Client: An arginine on one of the target's strands hydrogen-bonds to the backbone of my starting design, right beside a hydrophobic patch. The target is large ribosomal subunit protein mL38 from Amniota, a component of the mitochondrial ribosome, and the design is a 64-residue minibinder.

The target sequence is: MALPGMTAAQAPEVTYEADKGSIWTLLLTNLDGHLLEPDAEYIHWLVTNIPGNRVAEGQETCPYLPPFPARGSGFHRFAFLLFKQDKLIDFSGDTRPSPCYQLAQRTFHTFDFYKKHQEAMTPAGLAFFQCRWDDSVTHIFHRLLDMREPVFEFVRPPPYHPKQKRFPHRQPLRYLDRYRDSHEPTYGIY

The starting binder is: MLIKKVTIVQVSEEDAAQFFEVLYKVKNNPDIDVIQETDGDFQIFHLRRKGSDEILSTLEFKAN

Folding the sequences together gives this model.
């Protein structure tokens, strides 16, 4: 069932200068956010064979998905990449379903993508931005991706503690260390 | 997250190698922020370590 007419986040208006008759590829990717593969990206938008600067008339090879930086994962770096094509290219190997709401389908490697098509297109532009979690991300995970929202706990640096005694208590802290005898040495911080 | 407008920083053919140098450095160094600024006809990308004033690289592209 399609999501008709709802106020889903719309793709941004993208501006660049283009000669008449020129052909372009526009890519939006998240460099930091892949939940499973540290070297992989999530592709958020891919529009190919764009006539001039009319992005809406291009082939939407990967449909737009708004940023979804997981809560507690910090700022994610997003890149818009613009390529100028020498000719029309067959992007059937890069096509994602429409709609594309399974994260595995958005696994992407920008360098492999360019390497595959490098004979027929040239890098022509960049824009970077960063974003972090906000309330809209929860809706994306629940409503669009239909999955539990990942939440990352903040890993604190080790606390500085004053000098510790070998046996700071005469009896073991039974609640915190129920598997230790009262005479067993406590190494490090109690 | 709502992104409304983006203006692409365009790169000349002679600067195409710098395009991938920027992307490669950013991708392989998660502790690096990208700061964009405009200086006349140039778009400037500063690669900076997060939480620091230390600039690690600066790359300039002529705006078309």

How does it sit?

Consultant: That arginine is the target's Arg77. The binder's first strand pairs with the target's Glu13 and Thr15, while its helix lies across Leu81, Phe111 and the stretch from Pro123 to Phe128. Every structure and binding outcome here is a prediction, with no measured affinity behind it.

Client: The first step is Phe45Leu. The binder's Phe45, on its third strand, rests against the target's Leu126 and Phe128. What happens?

Consultant: Predicted binding is about the same, so the starting design remains the incumbent, the best so far. Leucine only grazes Leu126, which suggests that the ring's packing is dispensable.

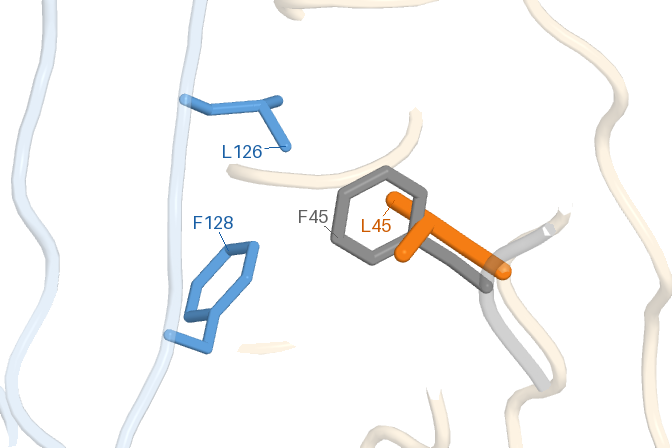
Phe45Leu beside the target's Leu126 and Phe128, with the old side chain gray, the new one orange and target residues blue. Dashes in these pictures mark polar contacts in a single prediction; only those that persist from model to model count as bonds in the text.

Client: What about Gln10Ile? This loop glutamine lies against the target's Tyr16 and Glu17 and hydrogen-bonds to the Glu17 backbone.

Consultant: The variant is predicted to bind better and becomes the incumbent. Isoleucine gives up the hydrogen bond but keeps both neighbours and reaches the target's Trp24 and Leu82, a nonpolar patch that probably suits it better. Other contacts shift too: the binder's Val9 loses its backbone bond to the target's Leu126, while Gln36 gains one.

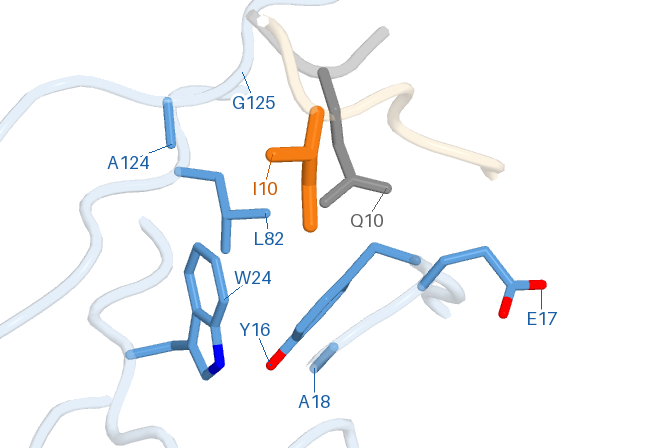
Gln10Ile among the target's Tyr16, Glu17, Trp24 and Leu82.

Client: And Lys4Tyr? The binder's Lys4 pairs with the target's Glu13, backbone to backbone.

Consultant: Predicted binding hardly changes, and the incumbent stays. Tyrosine makes the same backbone bond, which needs no particular side chain.

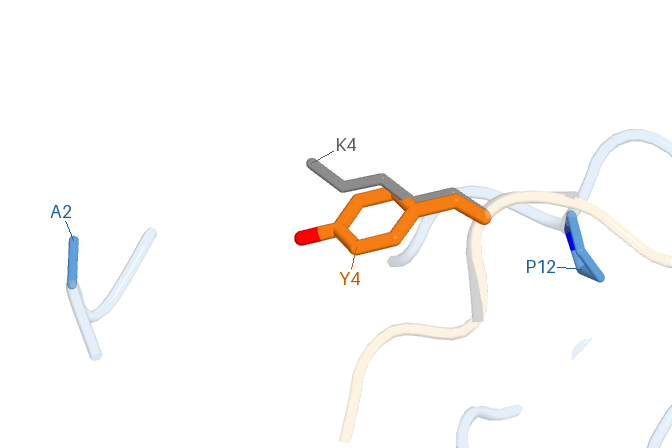
Lys4Tyr near the target's Ala2 and Pro12.

Client: Next is Ile10Glu, replacing the isoleucine that touches the target's Tyr16, Glu17, Trp24 and Leu82.

Consultant: That is predicted to bind far worse, so Ile10 stays. Glutamate holds on to Trp24 alone. A charge is probably costly on this nonpolar patch, and the target's Glu17 may repel it.

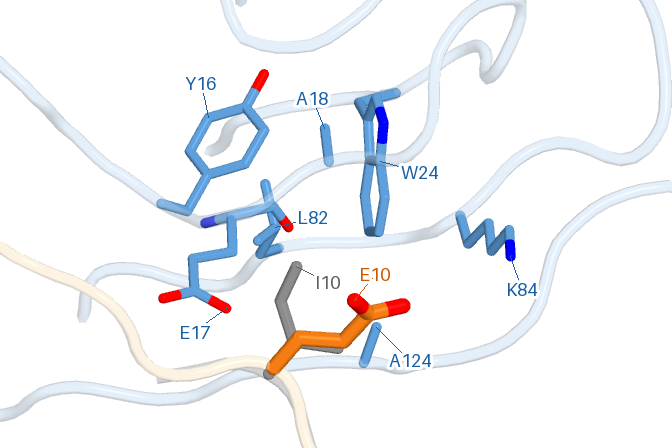
Ile10Glu with the target's Tyr16, Glu17, Trp24 and Leu82.

Client: How does Met1Gln fare? In the incumbent, Met1 leans on the target's Pro67 and Cys131, and its backbone bonds to Asp134 and Ser136.

Consultant: It is predicted to bind better and is carried forward with Ile10. Glutamine sits against Cys131 and Asp134, keeps the Ser136 bond and hydrogen-bonds to the backbone of the target's Arg132. The Pro67 contact and the Asp134 bond go. An amide plausibly suits this polar loop better than methionine does.

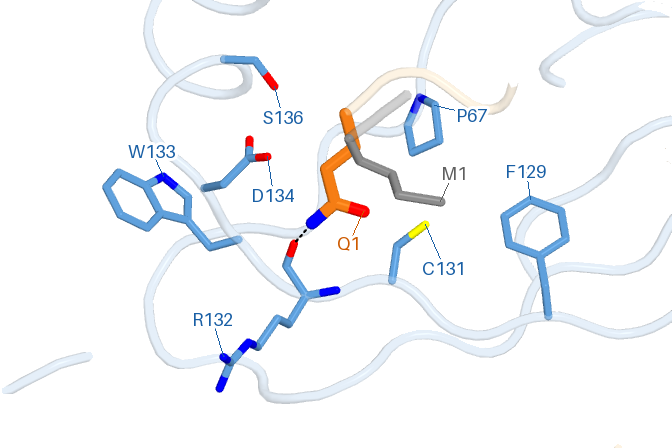
Met1Gln by the target's Pro67, Cys131, Arg132, Asp134 and Ser136.

Client: Then Ile8Val, on the binder's first strand. Ile8 contacts the target's Val14, Phe80, Leu82 and Gly125 and pairs with the Thr15 backbone.

Consultant: The prediction is essentially level, and Ile8 is retained. Valine lets go of Val14 and Phe80 but preserves the rest. A smaller branched side chain seems enough to support the strand pairing.

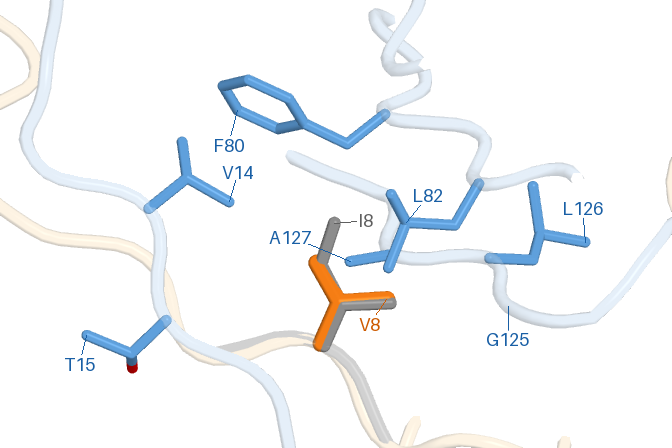
Ile8Val amid the target's Val14, Thr15, Phe80, Leu82 and Gly125.

Client: What of Pro30Leu? That proline, in the loop after the binder's helix, just brushes the target's Arg77.

Consultant: This one is predicted to bind worse and is dropped. Leucine makes only glancing contact with the target's Asp32 and Arg77, while the binder's Lys27 loses touch with Phe111 and Gln1 loses its Arg132 bond. Proline may help by stiffening the loop, whose neighbouring backbone binds Arg77.

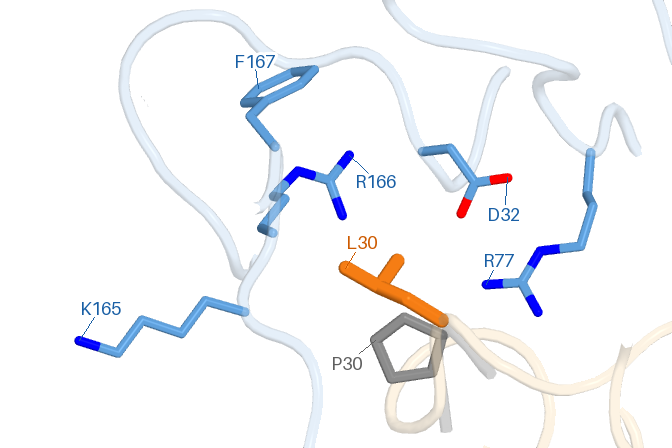
Pro30Leu near the target's Asp32 and Arg77.

Client: On the helix, Phe19 now covers the target's Ala124, Gly125 and Leu126. What does Phe19Ile do?

Consultant: It makes little difference to predicted binding, so the incumbent stands. Isoleucine covers the same stretch and adds Pro123, though the binder's Gln1 loses its Arg132 bond. An aromatic ring appears unnecessary here.

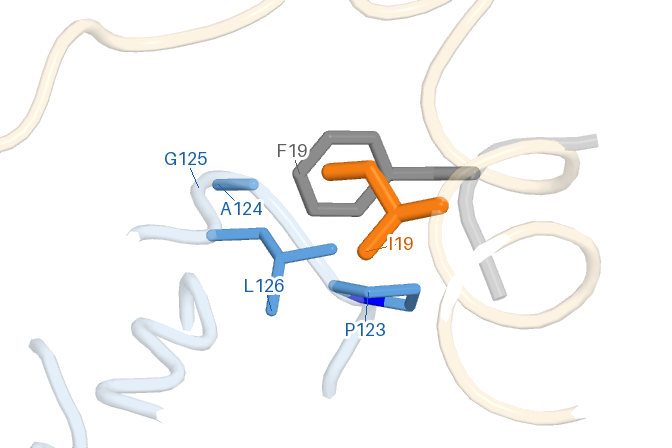
Phe19Ile at the target's Pro123, Ala124, Gly125 and Leu126, with the old binder laid onto the new pose.

Client: Consider Lys50Leu. The binder's Lys50 is in a loop, its positive charge close to that of the target's Arg77.

Consultant: The substitution is predicted to bind worse, and lysine stays. Leucine makes no lasting contact with the target. Removing a repulsion might be expected to help, so the contacts do not explain this result.

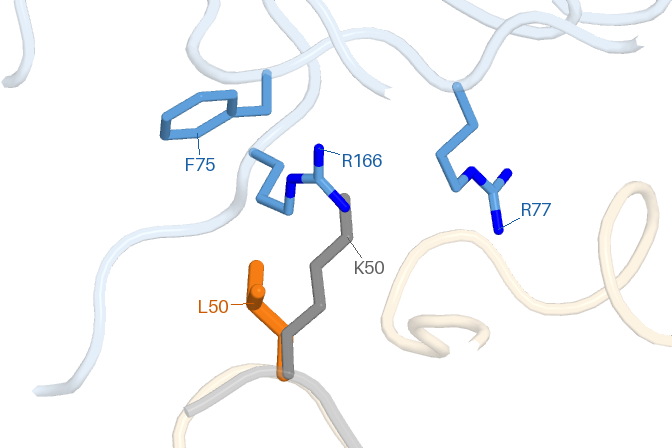
Lys50Leu near the target's Phe75, Arg77 and Arg166.

Client: What about Phe45Pro, again replacing the ring that meets the target's Leu126 and Phe128?

Consultant: It is predicted to bind far worse and is set aside. Proline has no stable target contact, and the binder's Asp33 and Gln36 lose their hydrogen bonds to the target's Gln130 and Phe128, respectively. Since leucine is tolerated with little contact, the likelier cause is that proline, lacking a backbone NH, distorts the binder's sheet.

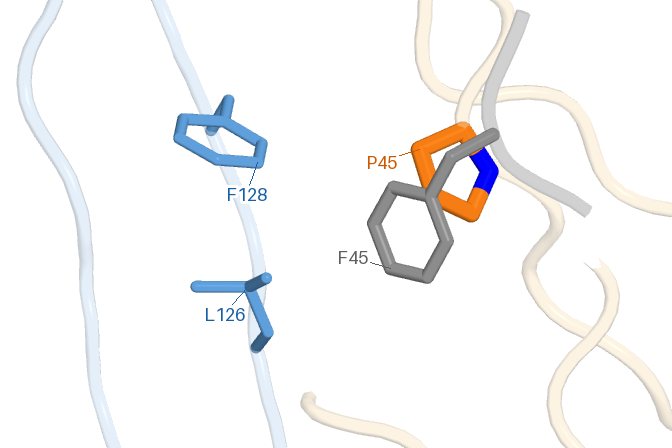
Phe45Pro beside the target's Leu126 and Phe128.

Client: And Lys5Glu? Lys5, on the first strand, lies along the target's Glu13.

Consultant: Predicted binding is much as before, so Lys5 remains. Glutamate only skims the target's Pro12 and Glu13. That the charge can be reversed suggests electrostatics matter little at this spot.

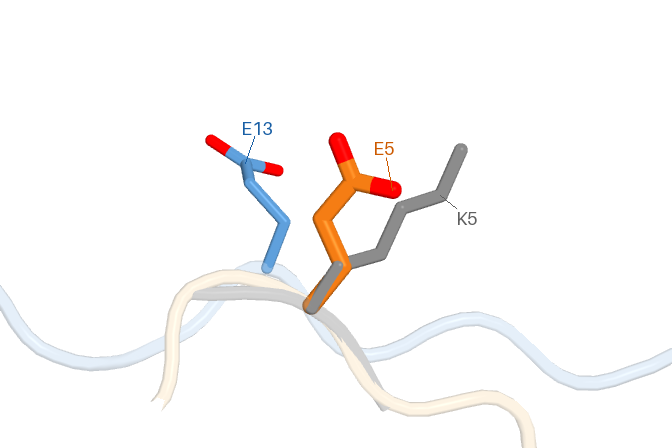
Lys5Glu next to the target's Glu13.

Client: The next step is Tyr24Val, where the helix tyrosine rests on the target's Phe111.

Consultant: The two designs are predicted to bind about equally, and Tyr24 is kept. Valine still reaches Phe111, so a small nonpolar contact apparently suffices.

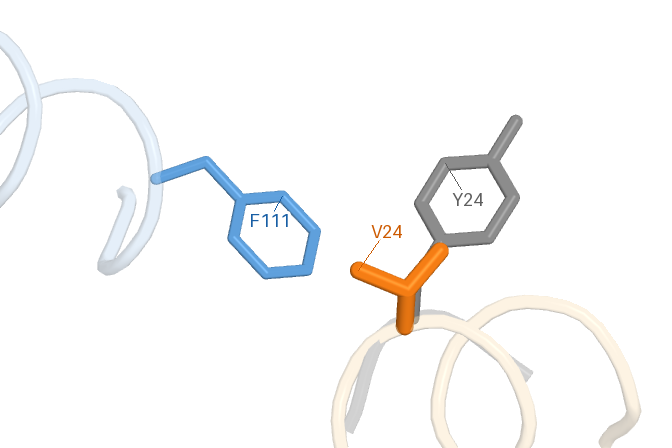
Tyr24Val against the target's Phe111.

Client: How about Phe19Met, at the ring lying over the target's Ala124, Gly125 and Leu126?

Consultant: This design is predicted to bind better and takes over as the incumbent, with Gln1 and Ile10. Methionine touches the same residues, so the contacts alone do not account for the gain. Its flexible, unbranched chain may fit this stretch more closely than either phenylalanine or isoleucine.

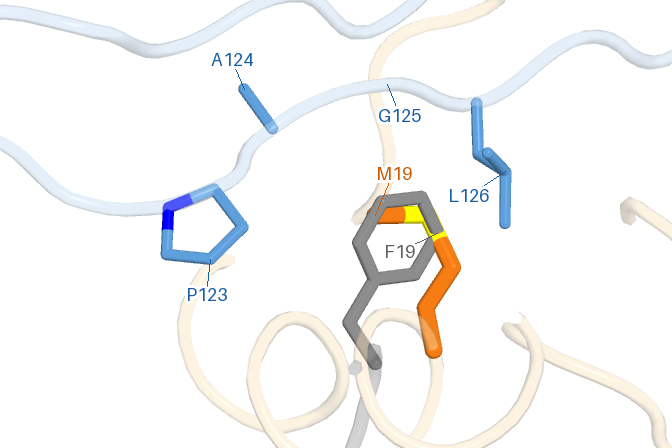
Phe19Met over the target's Pro123, Ala124, Gly125 and Leu126.

Client: Now Gln36Phe, on the binder's second strand. Gln36 hydrogen-bonds to the backbone of the target's Leu126 and Phe128.

Consultant: The variant is predicted to bind worse, leaving Gln36 in place. Phenylalanine settles against the target's Ala127 and cannot make those bonds. Even amid hydrophobic residues, exposed backbone seems to need a polar partner.

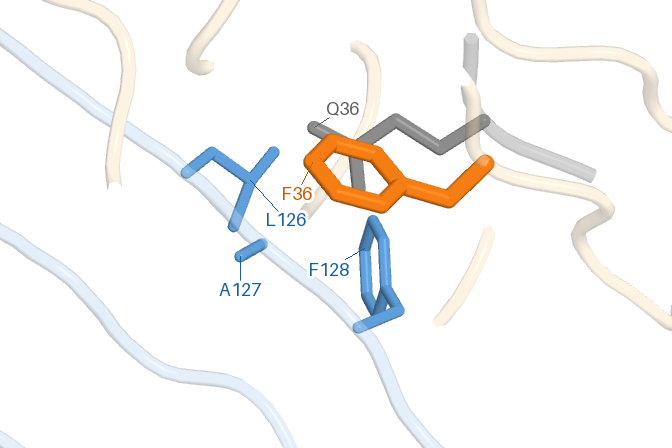
Gln36Phe alongside the target's Leu126, Ala127 and Phe128.

Client: What happens with Phe20Gln? This helix ring sits among the target's Leu81, Phe83, Phe111, Tyr114 and Pro123.

Consultant: It too is predicted to bind worse, and Phe20 stays. Glutamine retains only Pro123. A smaller, polar side chain probably leaves this aromatic pocket poorly filled.

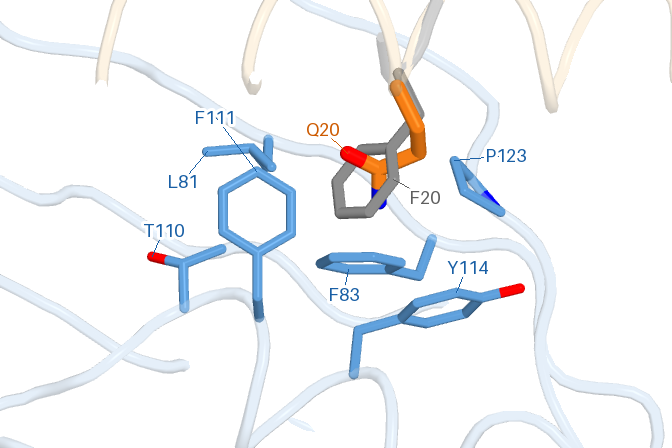
Phe20Gln among the target's Leu81, Phe83, Phe111, Tyr114 and Pro123.

Client: And Lys4Glu, back at the residue whose backbone pairs with the target's Glu13?

Consultant: There is no appreciable change in predicted binding, so the incumbent holds. The backbone bond persists. With lysine, tyrosine and glutamate faring alike, this side chain seems to contribute little.

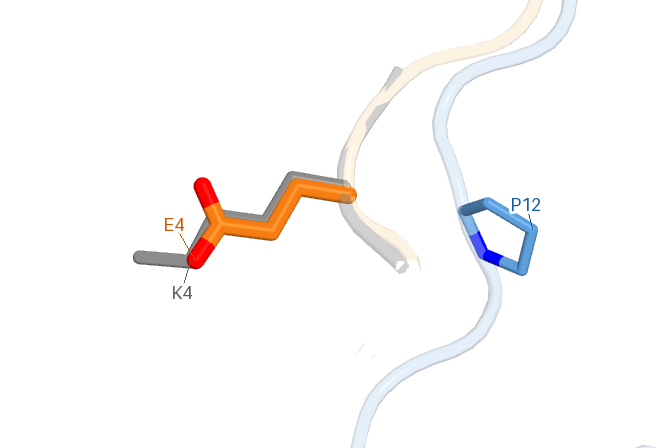
Lys4Glu near the target's Pro12.

Client: What about Val26Phe? Late in the helix, Val26 nestles against the target's Arg77 and Phe128, and its backbone accepts a hydrogen bond from Arg77.

Consultant: The result is predicted to bind far worse, so valine is retained. Phenylalanine keeps those contacts and adds the target's Leu31, but the binder's Leu23 comes away from Leu126. The ring may be too bulky to let the helix seat properly, despite the added contact.

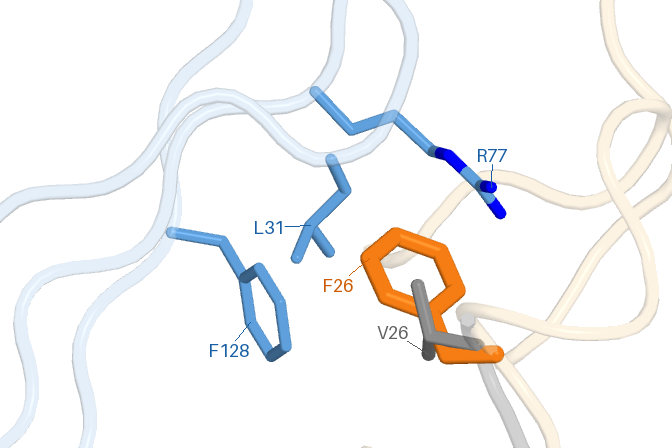
Val26Phe with the target's Leu31, Arg77 and Phe128.

Client: Which design comes out best overall?

Consultant: The one carrying Met1Gln + Gln10Ile + Phe19Met. It is predicted to bind far better than the start, and its interface is modelled with confidence.

Its sequence is: QLIKKVTIVIVSEEDAAQMFEVLYKVKNNPDIDVIQETDGDFQIFHLRRKGSDEILSTLEFKAN

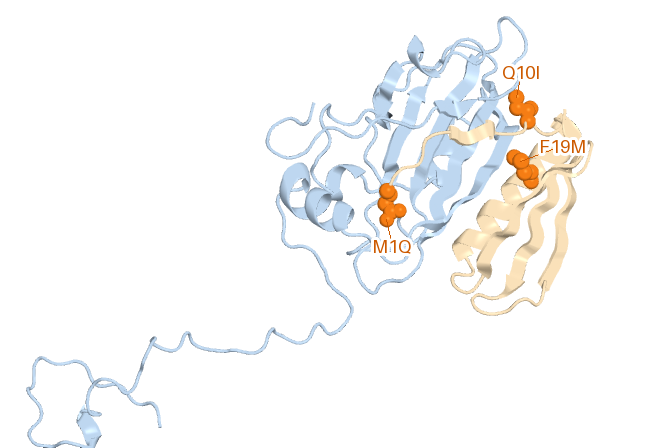
The whole final complex, with the target pale blue, the binder pale orange and the side chains that differ from the start as orange spheres.

Client: So what does this target want from a binder?

Consultant: The predictions favor a paired strand and a nonpolar helix face, with hydrogen bonds around them. The binder's positions 4, 6 and 8 pair with the backbone of the target's Glu13 and Thr15. The side chains at 4 and 5 tolerate change, and 8 accepts isoleucine or valine. Position 10 does best with a hydrophobic residue, isoleucine among those tried, against the target's Tyr16, Trp24 and Leu82.

On the helix, they favor methionine at 19 over the target's Ala124 to Leu126, phenylalanine at 20 in the aromatic pocket, and compact valine at 26 beside Arg77 and Phe128. The binder's Val22 and Leu23 complete that face, though neither is varied here. Glutamine is favored at 1 and 36, where it bonds to target backbone, and the backbone at 26, 29 and 32 engages Arg77.

The predictions argue against glutamate at 10, glutamine at 20, a bulky ring at 26 or 36, and proline in the strand at 45. They also favor keeping the binder's Pro30 and Lys50 over leucine, although neither makes much contact with the target.